# Side-chain replacements in a minibinder against a PadR family regulator

An aromatic tyrosine stands in the middle of the binding site on this target, a bacterial DNA-binding transcriptional regulator of the PadR family. Phenylalanines and serines lie close by, and a loop rich in basic residues borders the site. The binder is a helical protein of 75 residues.

Target sequence: MMHITDSELLLLGLVAEMPRHGYELEQNIDTRGMREWTQVAFSSIYFVLGKLEKGGLVLAEAPINAKARKTFSITAAGREVLLEQTLAALGAYRPTFSSLLLGMVHWPILSRKAALDALAARLSSVSAEVERLEGLRRQRQPMPDHIELLFDFSATQLAAEHTWITTTLDYMRNKPWPTQQ

Starting binder: MTEEEEERLAKVLLEFAEEFEEADDEEDKEILVEGFLDFLKDMGDYEDFEEFFKKVGIPPEIAEYFKEVLEEKEE

All structures and binding outcomes here come from computation, not measurement. Each variant is compared with the parent sequence, the best design up to that point. Replacements always refer to the binder, and target residues are marked as such.

## 1. Positions 15, 19, 31 and 42

The Glu15→Tyr, Glu19→Gln, Ile31→Gln, Asp42→Gln variant is predicted to bind less avidly than the parent sequence, and it yields no reliable complex. In the parent, Ile31 on helix 2 rests against target Phe47, Gly50, Lys51 and Lys54, while Asp42 hydrogen-bonds to target Tyr46 and pairs with target Arg69. Glutamine may weaken either patch by removing hydrophobic surface or charge.

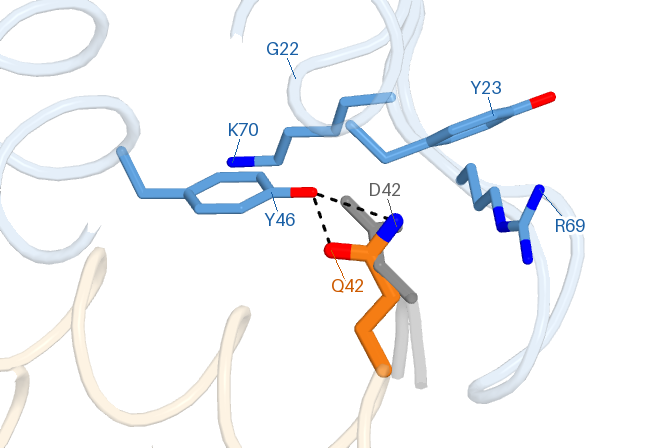
Asp42→Gln near target Tyr23, Tyr46 and Arg69, with the old side chain gray, the new one orange and target residues blue. Each close-up shows one of several predicted models, with close polar atoms joined by dashes; only those that persist from model to model count as bonds in the text.

## 2. Positions 19 and 38

Glu19→Pro with Asp38→Glu appears unfavorable to predicted binding, and the binder's placement becomes uncertain. Glu19 normally hydrogen-bonds to target Ser43 and Ser44, and proline could distort helix 1. Asp38 lies against target Tyr46 and forms a salt bridge with target Lys70, a fit that longer glutamate may upset.

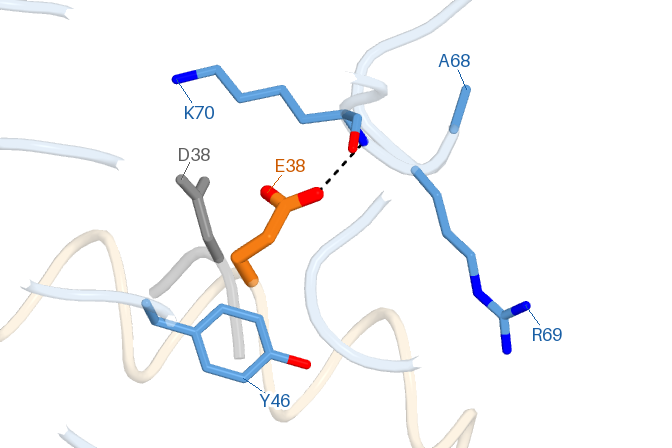
Asp38→Glu near target Tyr46, Arg69 and Lys70.

## 3. Positions 15, 42 and 74

Relative to the parent sequence, Glu15→Gln, Asp42→Val and Glu74→Tyr seem to disfavor complex formation, leaving no dependable model. The two glutamates only graze the target, so suspicion falls on valine, which cannot make the side-chain hydrogen bond or salt bridge of Asp42.

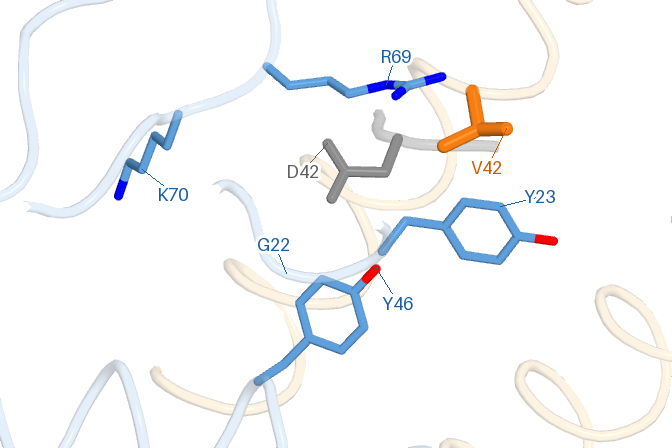
Asp42→Val near target Tyr23, Tyr46 and Arg69.

## 4. Positions 8, 42 and 75

The predicted outcome of Arg8→Ser, Asp42→Gln and Glu75→Gln is weaker binding, again without a settled arrangement. Glu75 has no steady partner, but the other replacements remove the charges that pair Arg8 with target Glu26 and Asp42 with target Arg69. The starting sequence remains the parent.

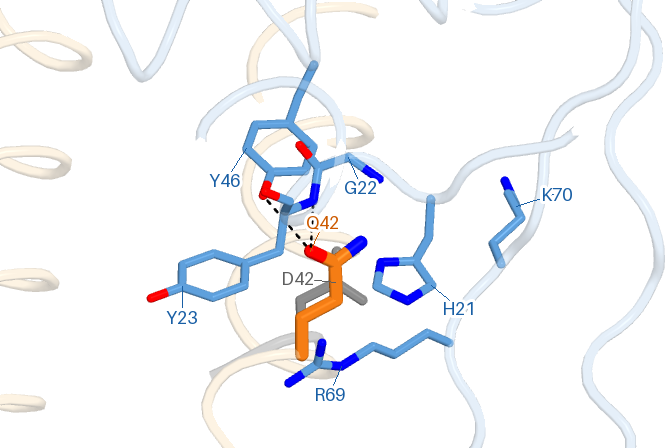
Asp42→Gln near target His21, Tyr23, Tyr46 and Arg69.

## 5. Positions 8, 17, 23 and 73

The binder with Arg8→Met, Ala17→Gly, Ala23→Leu and Lys73→Arg is predicted to outbind the parent sequence and replaces it. Met8 trades the salt bridge for contact with target Phe42, and Leu23 reaches from a loop to target Phe47. Covering these rings plausibly outweighs the loss of the Glu19 hydrogen bonds and the Asp42 salt bridge. Gly17 makes no steady contact, and Arg73 sits near the like charge of target Lys70.

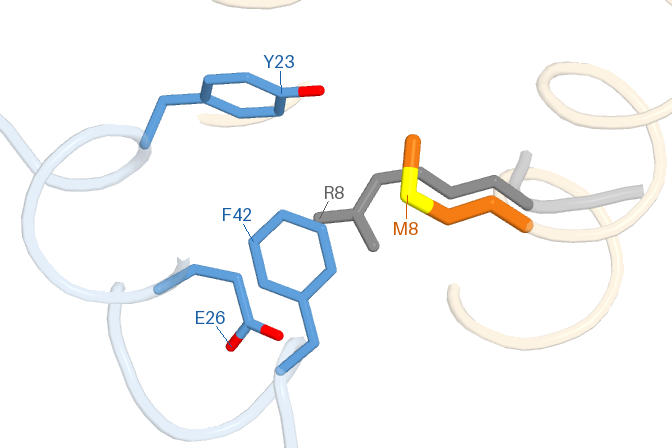
Arg8→Met near target Tyr23, Glu26 and Phe42.

## 6. Positions 19 and 41

Carrying Glu19→Met and Lys41→Ile, the binder outperforms the parent sequence in predicted binding, and both replacements are kept. Glu19 had only a marginal contact left, whereas Met19 lies across target Ser43, Ser44 and Phe47. Ile41 exchanges a hydrogen bond to the target Ala66 backbone for packing along target Lys67, Ala68 and Arg69, and may help by removing a positive charge beside that basic loop. Asp42 also gains a hydrogen bond to the target Tyr23 backbone.

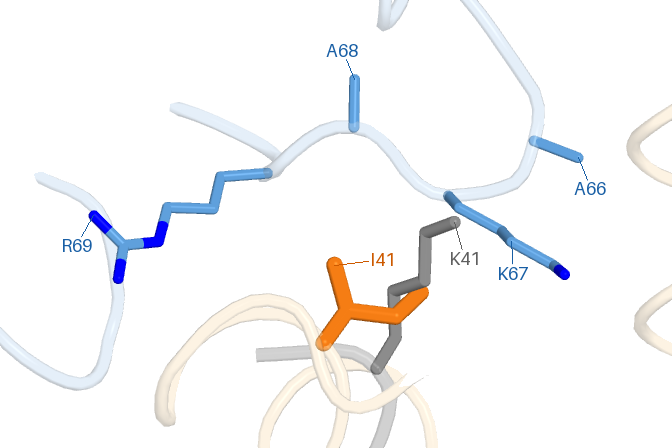
Lys41→Ile near target Ala66, Lys67, Ala68 and Arg69.

## 7. Positions 3 and 38

The Glu3→Pro, Asp38→Asn variant is expected to bind about as well as the parent sequence and is not retained. Position 3 lies outside the interface. Asn38 loses the salt bridge to target Lys70 but stays against target Tyr46, suggesting that the charge is dispensable in this background.

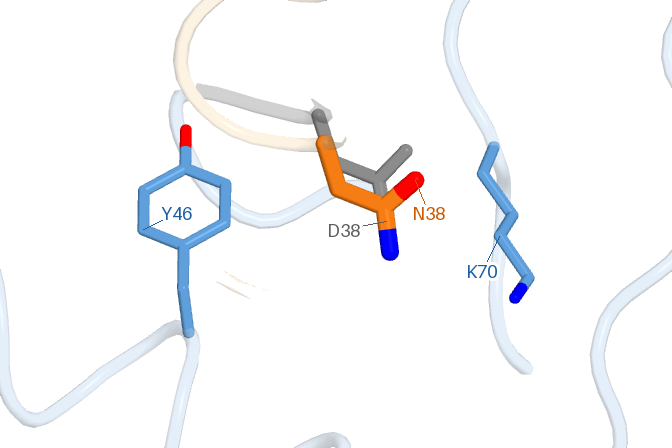
Asp38→Asn near target Tyr46 and Lys70.

## 8. Positions 37 and 46

Leu37→Ile with Tyr46→Gln appears favorable to predicted binding, and the pair is carried forward. Neither old residue touches the target steadily, and Gln46, in a binder loop, merely brushes target Lys67. Elsewhere, Phe16 meets target Ser43 and Arg73 hydrogen-bonds to the target Ala68 backbone, while Glu15 and Ile41 lose some packing. The benefit may therefore be indirect.

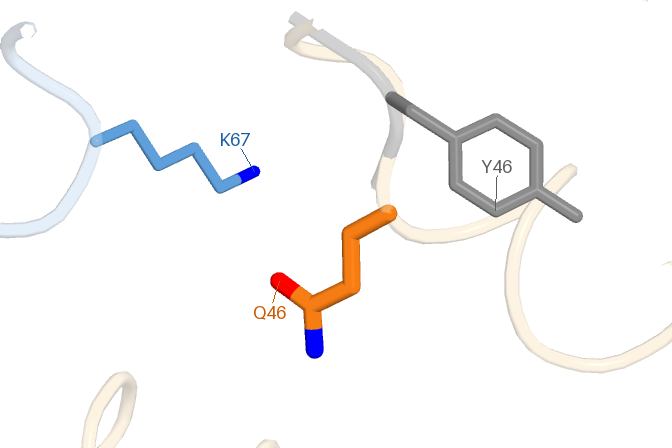
Binder Tyr46→Gln near target Lys67.

## 9. Positions 7, 14, 19 and 67

Relative to the parent sequence, Glu7→Gln, Leu14→Arg, Met19→Ile and Lys67→Arg are predicted to disfavor complex formation. Only position 19 contacts the target. Met19 reaches target Phe47, whereas shorter, branched isoleucine just skims target Ser43 and Ser44, so reach may matter as well as hydrophobicity.

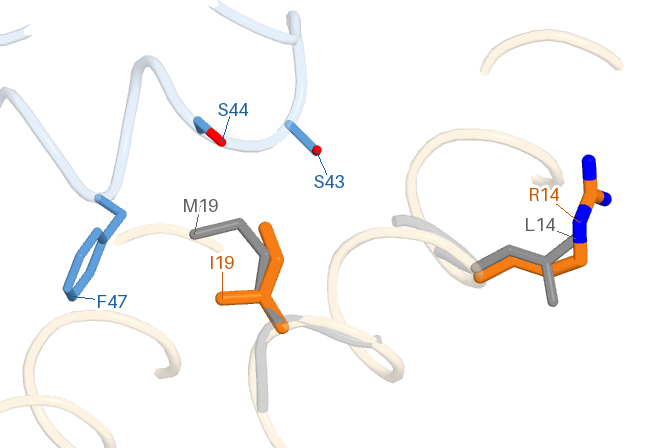
Met19→Ile and Leu14→Arg, with target Ser43, Ser44 and Phe47.

## 10. Positions 12 and 32

The computed outcome of Val12→Ile and Leu32→Arg is a large loss of binding. Ile12 preserves the contact with target Phe42. Arg32 still touches target Phe47, but Met19 no longer does. A charge introduced into this hydrophobic cluster is the likelier cause.

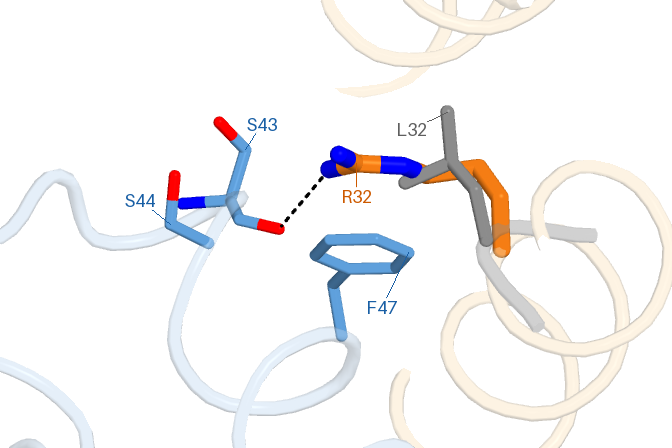
Leu32→Arg near target Ser43, Ser44 and Phe47.

## 11. Positions 15, 28, 42 and 74

The binder with Glu15→Asp, Asp28→Glu, Asp42→Glu and Glu74→Gln underperforms the parent sequence in the prediction. Asp15 keeps the hydrogen bond to target Ser43, Glu28 the salt bridge to target Lys51, and Gln74 the contact with target Ala66. Glu42 adds hydrogen bonds to target His21 and the adjoining backbone, but Asp38 leaves target Tyr46 and Arg73 leaves target Ala66. The longer acid may displace its surroundings.

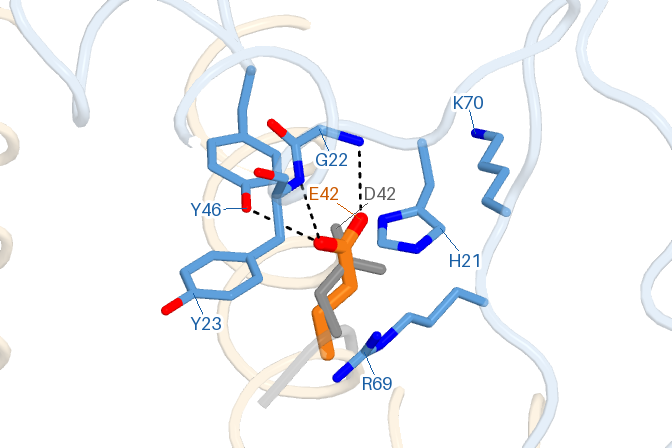
Asp42→Glu near target His21, Gly22, Tyr23, Tyr46 and Arg69.

## 12. Positions 16, 38, 39 and 73

Carrying Phe16→Arg, Asp38→Glu, Phe39→Arg and Arg73→Gln, the binder falls far below the parent sequence in predicted binding and has no credible docked position. In the parent, Phe39 contacts target Phe42 and Tyr46, Phe16 covers target Ser43, and Arg73 binds the backbone of the target loop. Two arginines in place of rings probably disrupt the nonpolar face, and possibly the binder's fold.

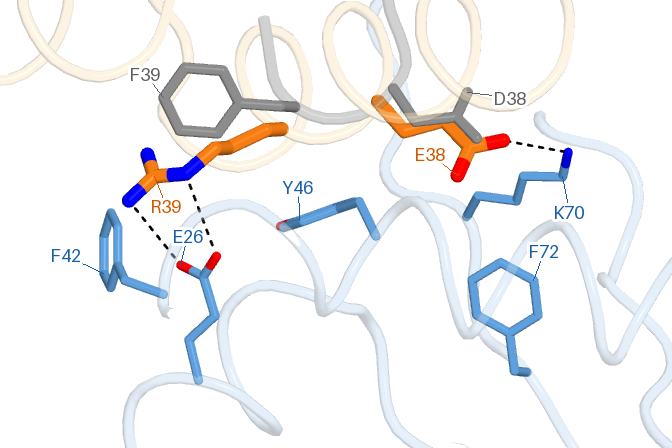
Asp38→Glu and Phe39→Arg near target Phe42, Tyr46 and Lys70.

## 13. Positions 32, 38, 39 and 42

The Leu32→Asp, Asp38→Leu, Phe39→Leu, Asp42→Val variant is expected to bind far less avidly than the parent sequence, and no trustworthy complex emerges. It puts a charge where Leu32 meets target Phe47, shrinks the side chain beside target Phe42 and Tyr46, and removes the acids facing the basic loop. Any of these could contribute.

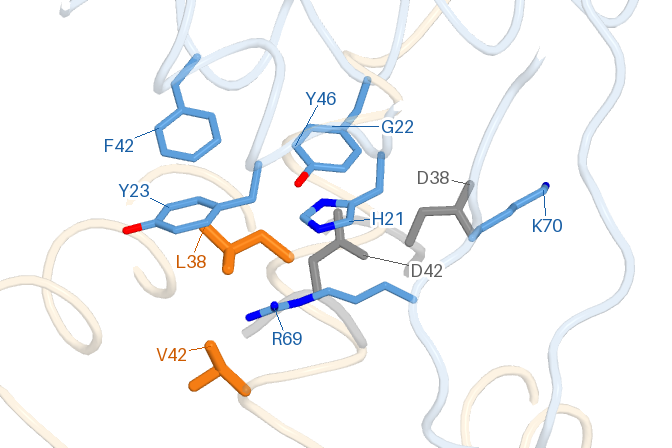
Asp42→Val and Asp38→Leu, with the variant laid onto the earlier design's pose, near target Tyr23, Tyr46, Arg69 and Lys70.

## 14. Positions 22, 46, 62 and 71

Together, Glu22→Gln, Gln46→Leu, Ile62→Leu and Glu71→Ala appear favorable to predicted binding, giving a new parent sequence. Only Leu46 touches the target, settling against target Lys67, whose aliphatic stem can suit a nonpolar partner. Asp42 regains its salt bridge to target Arg69, while Arg73 loses its hydrogen bond to target Ala68.

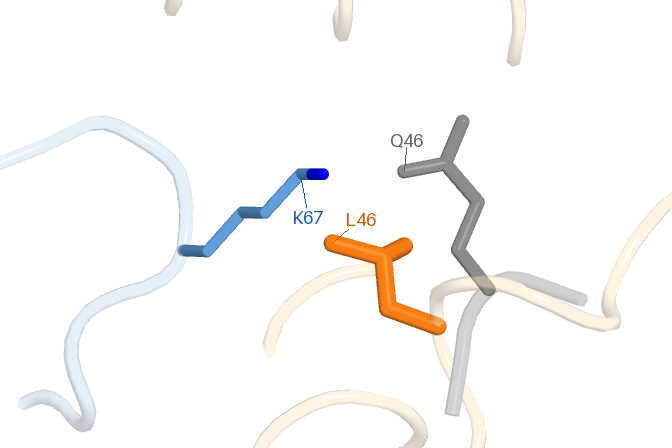
Gln46→Leu near target Lys67, with the old binder laid onto the new pose.

## 15. Positions 38 and 47

Relative to the parent sequence, Asp38→Asn and Glu47→Asp seem to disfavor the modelled complex. Asn38 keeps its packing but loses the salt bridge to target Lys70, while Asp47 gains one to target Lys67. Val12 and Met19 slip off target Ser43, and Asp42 packs less against target Arg69. Since variant 7 tolerates Asn38, the loss may reflect Asp47 or the changed background.

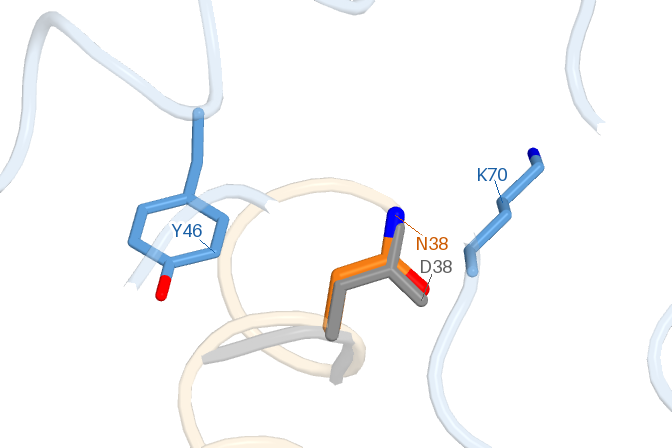
Asp38→Asn beside target Tyr46 and Lys70.

## 16. Positions 9, 36 and 52

The predicted outcome of Leu9→Val, Phe36→Met and Phe52→Leu is a gain in binding, and all three are kept. These positions, on helices 1, 2 and 3, make no steady target contact before or after. The contacts do not explain the gain, though altered packing within the binder might.

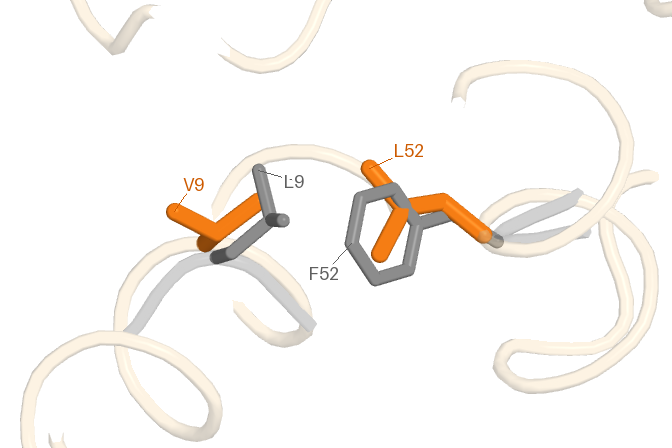
Leu9→Val and Phe52→Leu, with no target residue close enough to be drawn.

## What the target asks of a binder

Variant 16 is the best design overall, with a confidently modelled interface and far better predicted binding than the starting binder.

Final binder: MTEEEEEMVAKVLLEFGEMFEQLDDEEDKEILVEGMIDFLIDMGDLEDFEELFKKVGIPPELAEYFKEVLAEREE

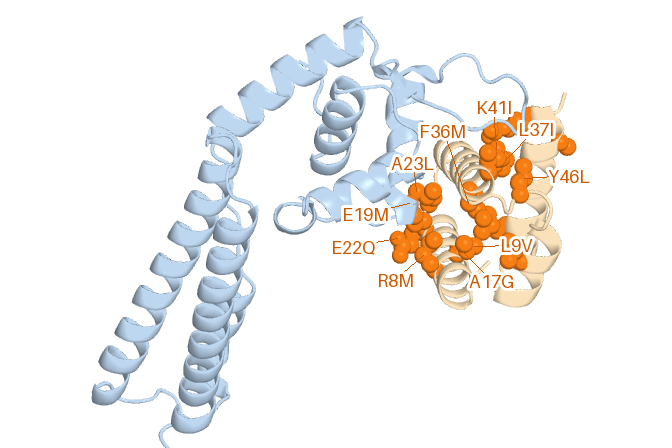
The whole final complex, with the target pale blue, the binder pale orange and side chains that differ from the start as orange spheres.

Because every variant combines replacements, individual preferences are inferences. The predictions favor hydrophobic cover for the target's aromatic residues: Met8, Val12 and Phe39 on target Phe42, Phe16 and Phe39 on target Tyr46, and Met19, Leu23, Ile31 and Leu32 around target Phe47.

Short acids suit the border. Asp42 links target Tyr23, Tyr46 and Arg69, and every variant replacing it fares worse. Asp28 pairs with target Lys51 and Asp38 with target Lys70, although the latter charge is sometimes dispensable. Nonpolar Ile41 and Leu46 fit along the target's basic loop.

The predictions argue against charges at binder positions 16, 32 and 39, proline or isoleucine in place of a long, flexible side chain at 19, and longer acids at 38 and 42.